# A nanobody against an archaeal cofactor biosynthesis domain

The target is an archaeal protein containing a dinitrogenase iron-molybdenum cofactor biosynthesis domain. Its site comprises a helix, the turn and strand that follow, and a loop near the C-terminus. Nothing here is measured: the structures are computed, and every outcome is inferred from them.

Target sequence: MKILISLEDNNNLDSKLSNHFGTCNFFAIYDTVLKELKIIKNYLDHNSSKSPVDQILENNIDTVFSKGMGKKAIDLFVEKNIILKTGDYNFLKEVIENIADLKDLNTPCKH

Starting nanobody: QVQLVESGGGLVQAGGSLRLSCAASGSISSIYNMGWYRQAPGKERELVAAIFTENGNTYYADSVKGRFTISRDNAKNTVYLQMNSLKPEDTAVYYCAASMRYTGKLYWGQGTQVTVSS

Structure prediction before any mutation:
Amino acid sequence: MKILISLEDNNNLDSKLSNHFGTCNFFAIYDTVLKELKIIKNYLDHNSSKSPVDQILENNIDTVFSKGMGKKAIDLFVEKNIILKTGDYNFLKEVIENIADLKDLNTPCKH
Amino acid sequence: QVQLVESGGGLVQAGGSLRLSCAASGSISSIYNMGWYRQAPGKERELVAAIFTENGNTYYADSVKGRFTISRDNAKNTVYLQMNSLKPEDTAVYYCAASMRYTGKLYWGQGTQVTVSS
Repeated sequence: MKILISLEDNNNLDSKLSNHFGTCNFFAIYDTVLKELKIIKNYLDHNSSKSPVDQILENNIDTVFSKGMGKKAIDLFVEKNIILKTGDYNFLKEVIENIADLKDLNTPCKH
Repeated sequence: QVQLVESGGGLVQAGGSLRLSCAASGSISSIYNMGWYRQAPGKERELVAAIFTENGNTYYADSVKGRFTISRDNAKNTVYLQMNSLKPEDTAVYYCAASMRYTGKLYWGQGTQVTVSS
């Protein structure tokens, strides 16, 4: 599994999770096979001809974790057969530690 | 392993209706979502509709919204696609698919032909 996780800040495993995918400041990319973690700035270009979803898929991920996500993003990820996960956690380390117990994200967040 | 058995395809006139069924067996507790893809000649396979097993939420492609309805009978592990107001553009092979939890692996049915005549 190669999972992308929306983050508020960059503090390695103590990074805070973002509450909303579309406005997060950083992404963690975690490879569960290689046990490799990378944190990158969110440089999604909302003015690009490429959708934010397509820009993310260039990282060869299969799963996205977020505490919340808008319907348009959910629909685009579903079209691309990306697994969407969520959970009631606060820090990146909790997501990594509980990766087998993450819940399905298939309900859009409200405004 | 998941096995998918589709039924309900056929020939119908434009404006008509068809109902597709897909029965799932095997590791059904591991299914993340079920749905239908379609493939017309010379085109790529596209997702048409999906239903999520955890809470029954649905997805529809824009081209079928308001005309197609996906539903699930949990007791029979069967997913249905009700296709109303059919158009010649809906002509394709329709494939039932199951996406697996945690891996995203897709299992496919054999496909059923839907042909909409003008």

Numbering is sequential along each chain, with no antibody scheme. Initially, binder L47, F52 and Y59 lie against the target helix around V78, while binder E54, N55 and N57 meet the target loop from D104 to T107. Binder Y32 and CDR3 cover the target's turn and strand, N81 to K85.

Each mutant is made from the best design so far, the parent, and compared with it. Mutated residues always belong to the binder, and the partners they contact belong to the target.

## CDR2 on the helix, CDR3 at the turn

In T58P+G104N, the old threonine has no lasting contact, and the glycine's backbone hydrogen-bonds to target N81. The mutant is a better predicted binder and becomes the parent. P58 makes a backbone hydrogen bond to target K71, while N104 keeps the N81 bond and packs against target D62 and I83. Proline may stiffen CDR2 and asparagine may fill empty space, but their contributions cannot be separated.

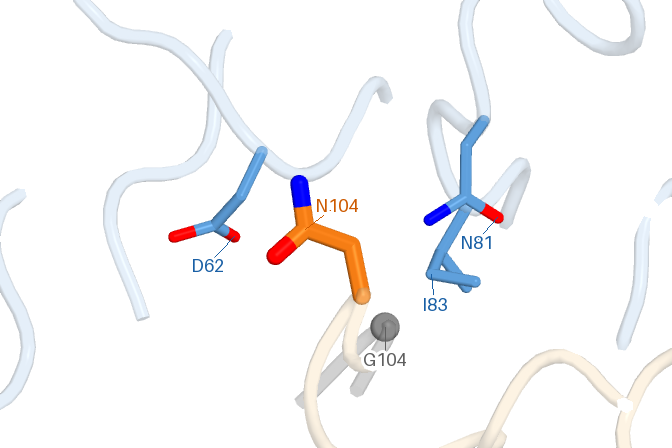
G104N beside target D62, N81 and I83, with the old side chain in gray, the new in orange and target residues in blue. These views use one predicted model apiece and draw its polar contacts as dashes; the text goes by what most predictions agree on, which may be fewer bonds.

E54D+Y59Q shortens a glutamate that bonds to target N106 near the like-charged D104. It also replaces a tyrosine that lies across target D75, V78 and E79 and hydrogen-bonds to E79. The result is a far poorer predicted binder, with no reliable placement. Losing the ring's cover of the helix is a plausible cause, as is aspartate's shorter reach.

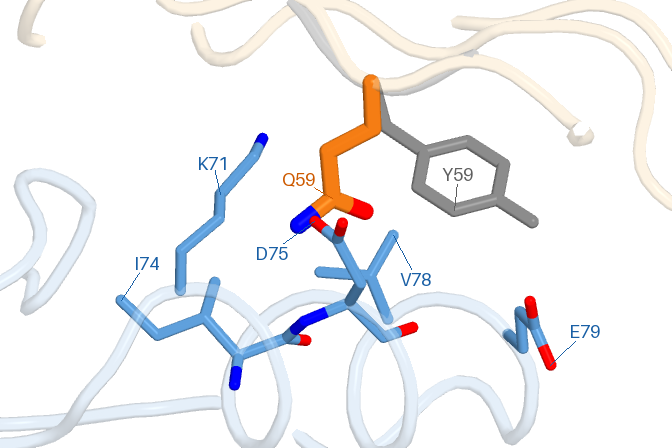
Y59Q overlaid on the parent's pose, with target D75, V78 and E79.

Y59N+N104I changes the same tyrosine along with the asparagine against target D62 and I83. This too is a far poorer predicted binder, and its position is uncertain. Asparagine is probably too small to span the helix face, and isoleucine offers nothing polar to D62.

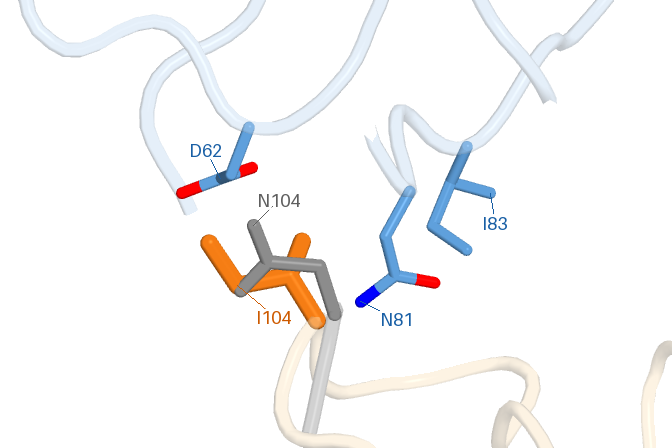
N104I on the parent's pose, near target D62, N81 and I83.

F52L+N104K alters the ring resting on target I74, V78 and N106, plus the asparagine beside target D62. Predicted binding is much poorer, and no convincing complex forms. Lysine could in principle pair with D62, but any such benefit may be outweighed by leucine's smaller packing surface.

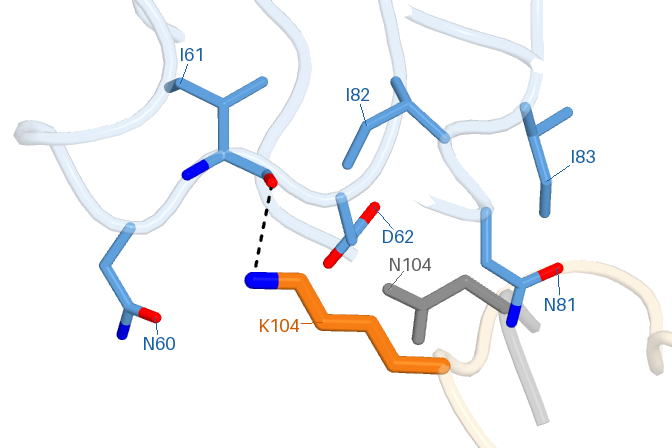
N104K with target D62, N81 and I83.

E54Y+Y59K removes the acid near target D104 and the tyrosine on the helix. The pair makes a far poorer predicted binder with no settled pose. Both changes look electrostatically sensible beside target D104, D75 and E79, which suggests that shape and hydrogen bonding matter more here than charge.

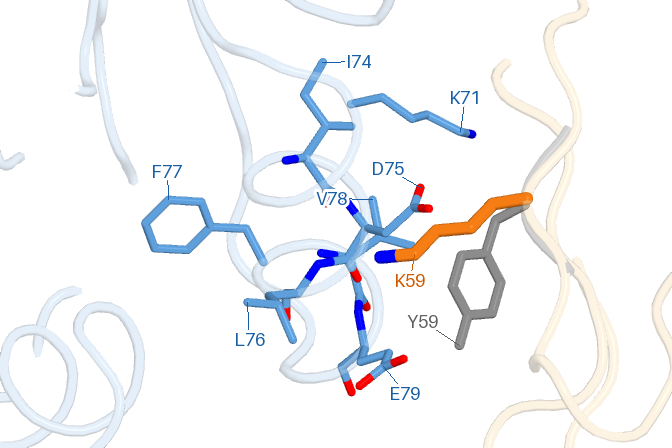
Y59K placed on the parent's pose, facing target D75, V78 and E79.

F52Y+N57H adds a hydroxyl to the ring on target I74 and V78, and replaces an asparagine bonded to the backbone of target N106. As a predicted binder it is far poorer, and it cannot be placed with confidence. The hydroxyl may be hard to bury, or histidine may fit the loop badly.

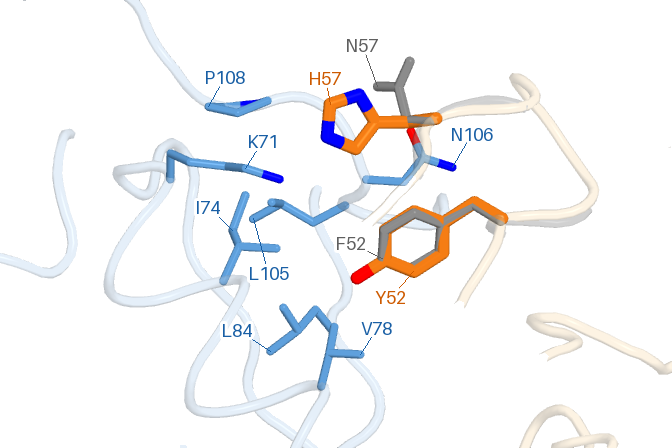
F52Y+N57H on the parent's pose, with target I74, V78, N106 and P108.

Y59F+S99A deletes just two hydroxyls, from residues that hydrogen-bond to target E79 and N81 respectively. The mutant is a much poorer predicted binder and lacks a dependable pose. Because the ring remains, one or both hydrogen bonds probably matter.

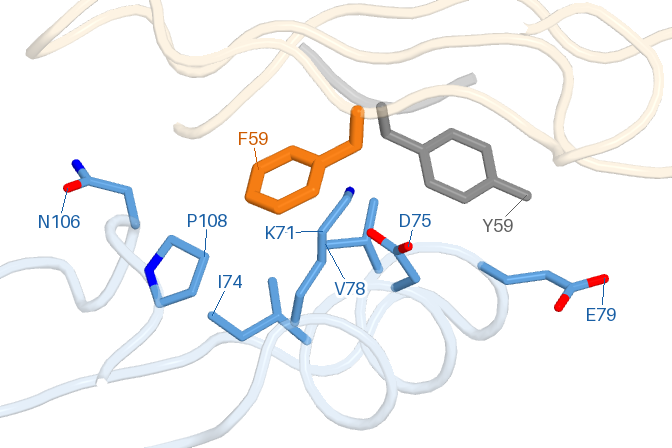
Y59F beside target D75, V78 and E79.

## Between the strand and the C-terminal loop

N57G+M100H removes the side chain bonded to the target N106 backbone and swaps a methionine that grazes target I83. A far poorer predicted binder results, without a clear docking position. Glycine may loosen CDR2 while supplying no replacement contact.

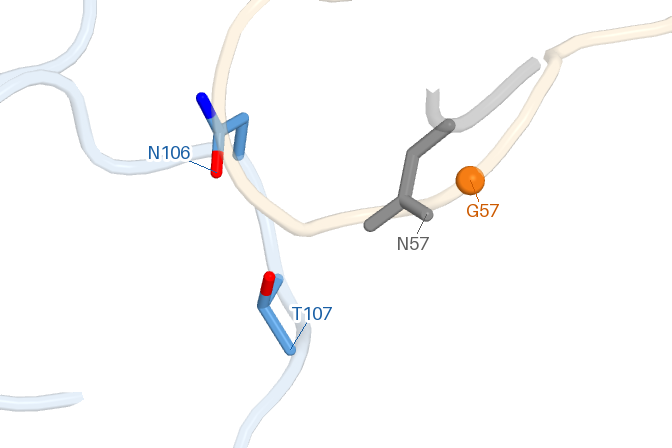
N57G overlaid on the parent's pose, with target N106 and T107.

Y32T+F52M replaces two rings. Y32 lies against target I83 and D104 and bonds to the backbone of target L84 and L105, while F52 sits on the helix. This is a far poorer predicted binder, with no trustworthy pose. Flexible methionine may be a poor substitute for a flat ring, though the effect of Y32T is not separable.

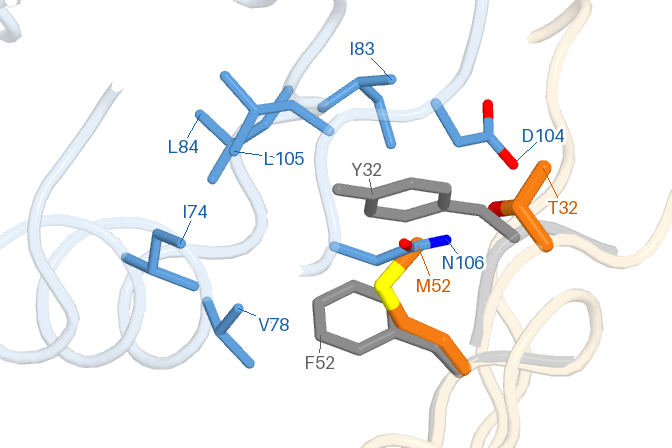
Y32T+F52M on the parent's pose, with target I74, V78, I83 and D104.

N33R+M100H changes residues that only brush target V78 and I83, respectively. It gives a better predicted binder, and both mutations are carried forward. R33 lies along V78 and hydrogen-bonds to the backbone of target I82, whereas H100 remains marginal. Arginine seems the likelier contributor, since its long stem can pack while its tip reaches a carbonyl.

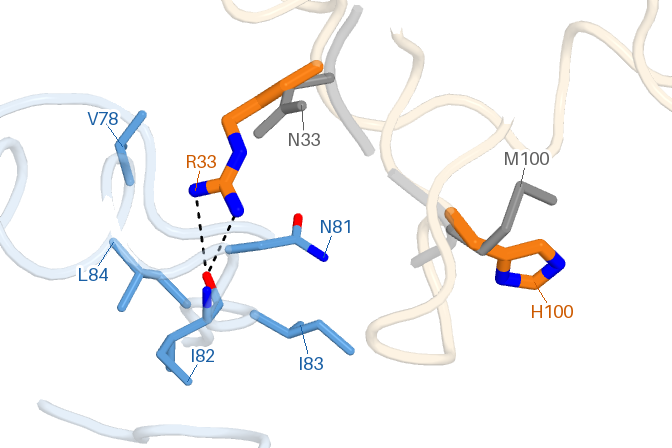
N33R+M100H with target V78, I82 and I83.

## Around target V78 and N81

F52Q+L106Y puts an amide in place of the ring on target I74 and V78, and enlarges the leucine against target N81. The mutant is a far poorer predicted binder whose pose is unresolved. Glutamine probably suits that hydrophobic patch badly, and tyrosine may crowd the turn.

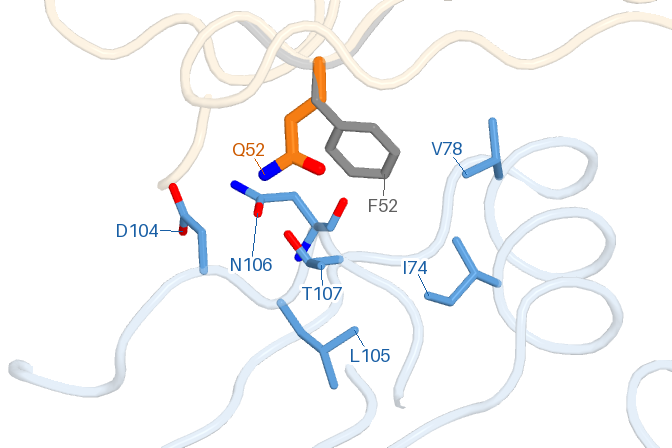
F52Q placed on the parent's pose, near target I74, V78 and N106.

R33M+L106N replaces the arginine on target V78 and I82 and the leucine on target N81. Predicted binding is poorer. The nanobody docks differently, with M33 against target L13 and K93 and the new asparagine bonded to K93. One or both old residues may therefore help hold the original arrangement.

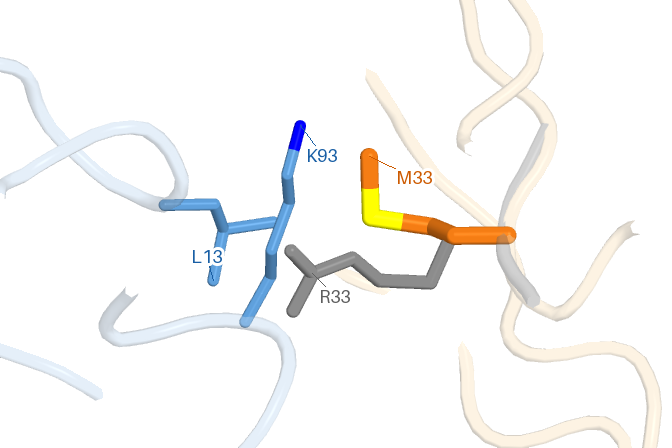
R33M with target L13 and K93, the old binder overlaid on the new pose.

F52A+E54S trims both the ring on the helix and the glutamate bonded to target N106. It yields a much poorer predicted binder, with no credible placement. Any relief of repulsion from target D104 apparently cannot repay the lost contacts.

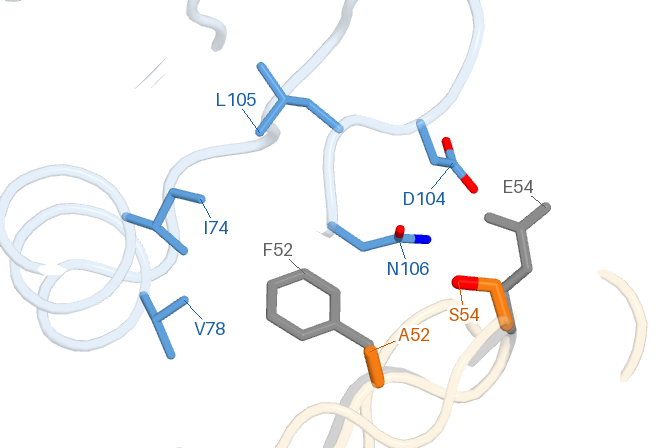
F52A+E54S on the parent's pose, with target I74, V78, D104 and N106.

In T103V+N104Q, the threonine skims target I83, and the asparagine touches target D62 while its own backbone bonds to target N81. This better predicted binder becomes the parent. V103 stays peripheral, and Q104 keeps the D62 contact while bonding to the backbone of N81. Elsewhere, binder R101 gains a backbone bond to target K85, and binder S99 loses its bond to N81. Glutamine's extra reach may let CDR3 settle differently, although valine could contribute.

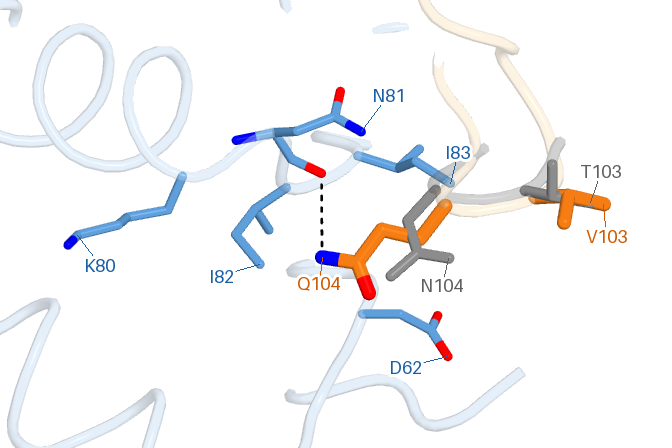
T103V+N104Q beside target D62, N81 and I83.

P58D+Q104Y changes that glutamine and the proline, which now only lightly contacts target K71. The mutant is a poorer predicted binder. Yet D58 makes a backbone bond to K71, and Y104 packs against target D62 and N81 and bonds to the target K80 backbone. These contacts do not explain the decline.

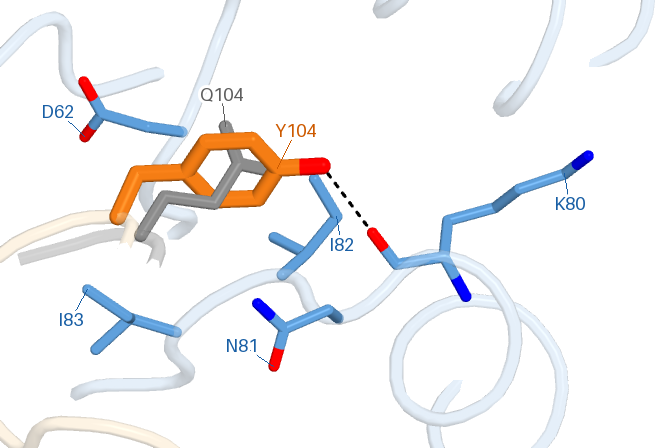
Q104Y with target D62, K80 and N81.

R33W+H100V replaces an arginine that lies on target V78 and bonds to target N81 and I82, together with a histidine grazing target I83. The outcome is a far poorer predicted binder with no secure pose. Rigid, bulky tryptophan probably cannot reproduce arginine's reach and hydrogen bonding.

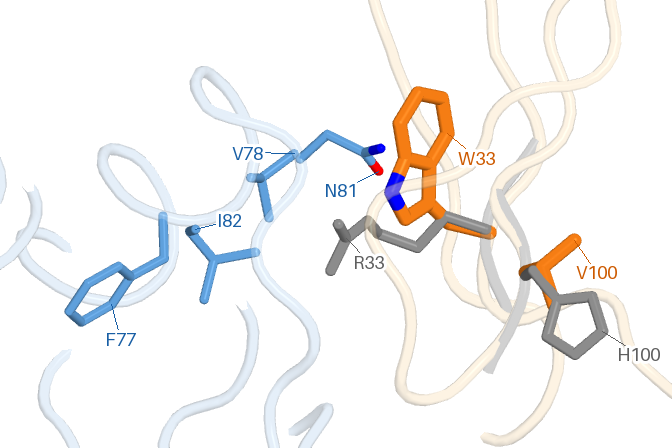
R33W+H100V overlaid on the parent's pose, with target V78, N81 and I82.

Q104L+L106Y alters the glutamine bonded to the target N81 backbone and the leucine packed against the same residue. It is a much poorer predicted binder, and its docking is uncertain. Leucine cannot make the amide's hydrogen bond, and tyrosine may again be too large.

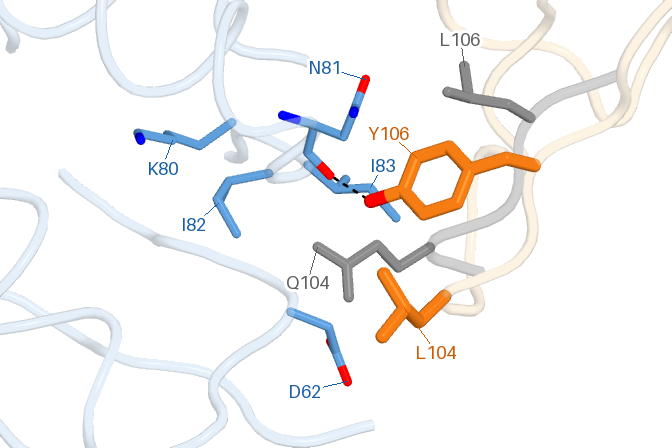
Q104L+L106Y near target D62, K80 and N81.

## Along the target loop from D104 to P108

E54H+N55V replaces two hydrogen-bond partners of target N106, with N55 also bonding to target T107. This mutant is a far poorer predicted binder, with no well-defined complex. The likely cost is the polar network on the loop, which valine's side chain cannot join.

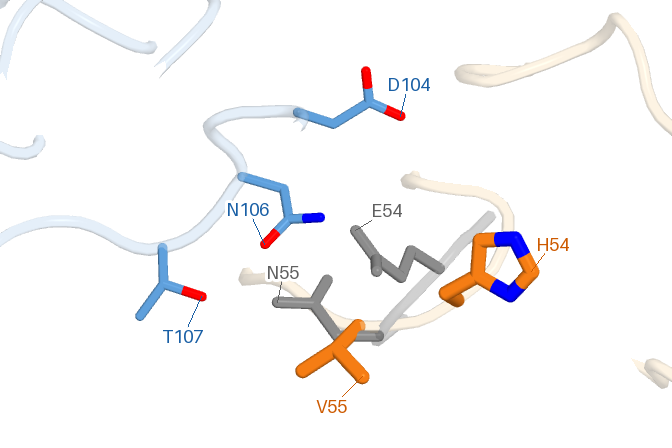
E54H+N55V on the parent's pose, with target D104, N106 and T107.

Y32S+N57L removes a tyrosine that touches target I83, L84 and D104 and bonds to the L84 and L105 backbone. It also replaces an asparagine bonded to target N106 and T107. The mutant is a better predicted binder, and both mutations are kept. S32 scarcely reaches D104, but L57 now packs against target K71 and P108. Binder S99 regains its bond to target N81, while binder N55 loses its bond to T107. Leucine's nonpolar contact with the lysine stem and proline ring may outweigh the losses, and Y32 appears dispensable in this setting.

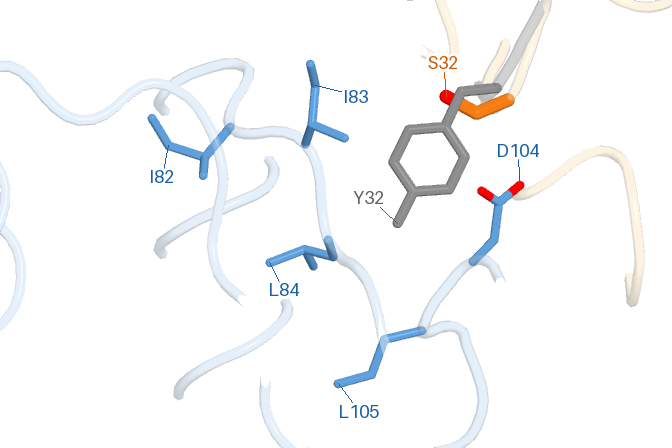
Y32S beside target I83, L84, D104 and L105.

## The whole interface

The best design carries Y32S+N33R+N57L+T58P+M100H+T103V+G104Q. It is a far better predicted binder than the starting nanobody, and its interface is modelled with confidence.

Final nanobody: QVQLVESGGGLVQAGGSLRLSCAASGSISSISRMGWYRQAPGKERELVAAIFTENGLPYYADSVKGRFTISRDNAKNTVYLQMNSLKPEDTAVYYCAASHRYVQKLYWGQGTQVTVSS

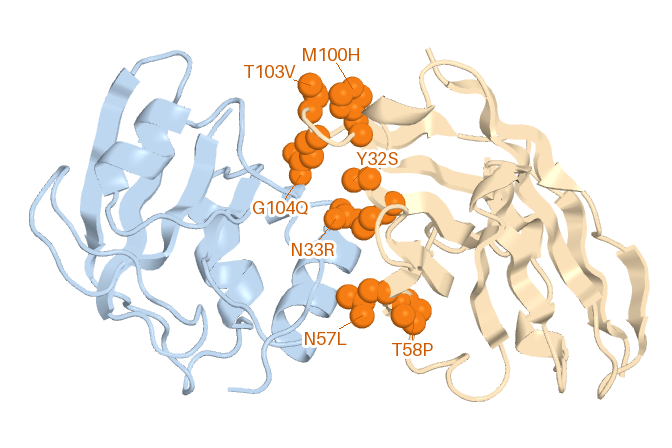
The final complex, with the target in pale blue, the binder in pale orange and side chains that differ from the start as orange spheres.

Because the mutations come in pairs, preferences at single positions remain inferences. On the helix, the predictions favor surrounding target V78 with binder L47, phenylalanine at 52, tyrosine at 59 bonding to target E79, and arginine at 33 reaching the target I82 backbone. Beside these, they favor leucine at 57 against target K71 and P108, with proline at 58.

The flanks of the site appear to want mostly polar partners. Binder E54 and N55 bond to target N106, and binder R101 forms a salt bridge with target D104. Around target N81, the favored binder residues are serine at 99, an amide at 104 and leucine at 106. Binder positions 32, 100 and 103 end up making little contact.

The predictions argue most consistently against replacing binder F52 or Y59, since every mutant that does so is a far poorer predicted binder, even when the substitution is conservative. They also disfavor giving up R33, placing an aliphatic residue at 104 or tyrosine at 106, and replacing E54 merely because it sits near another acid.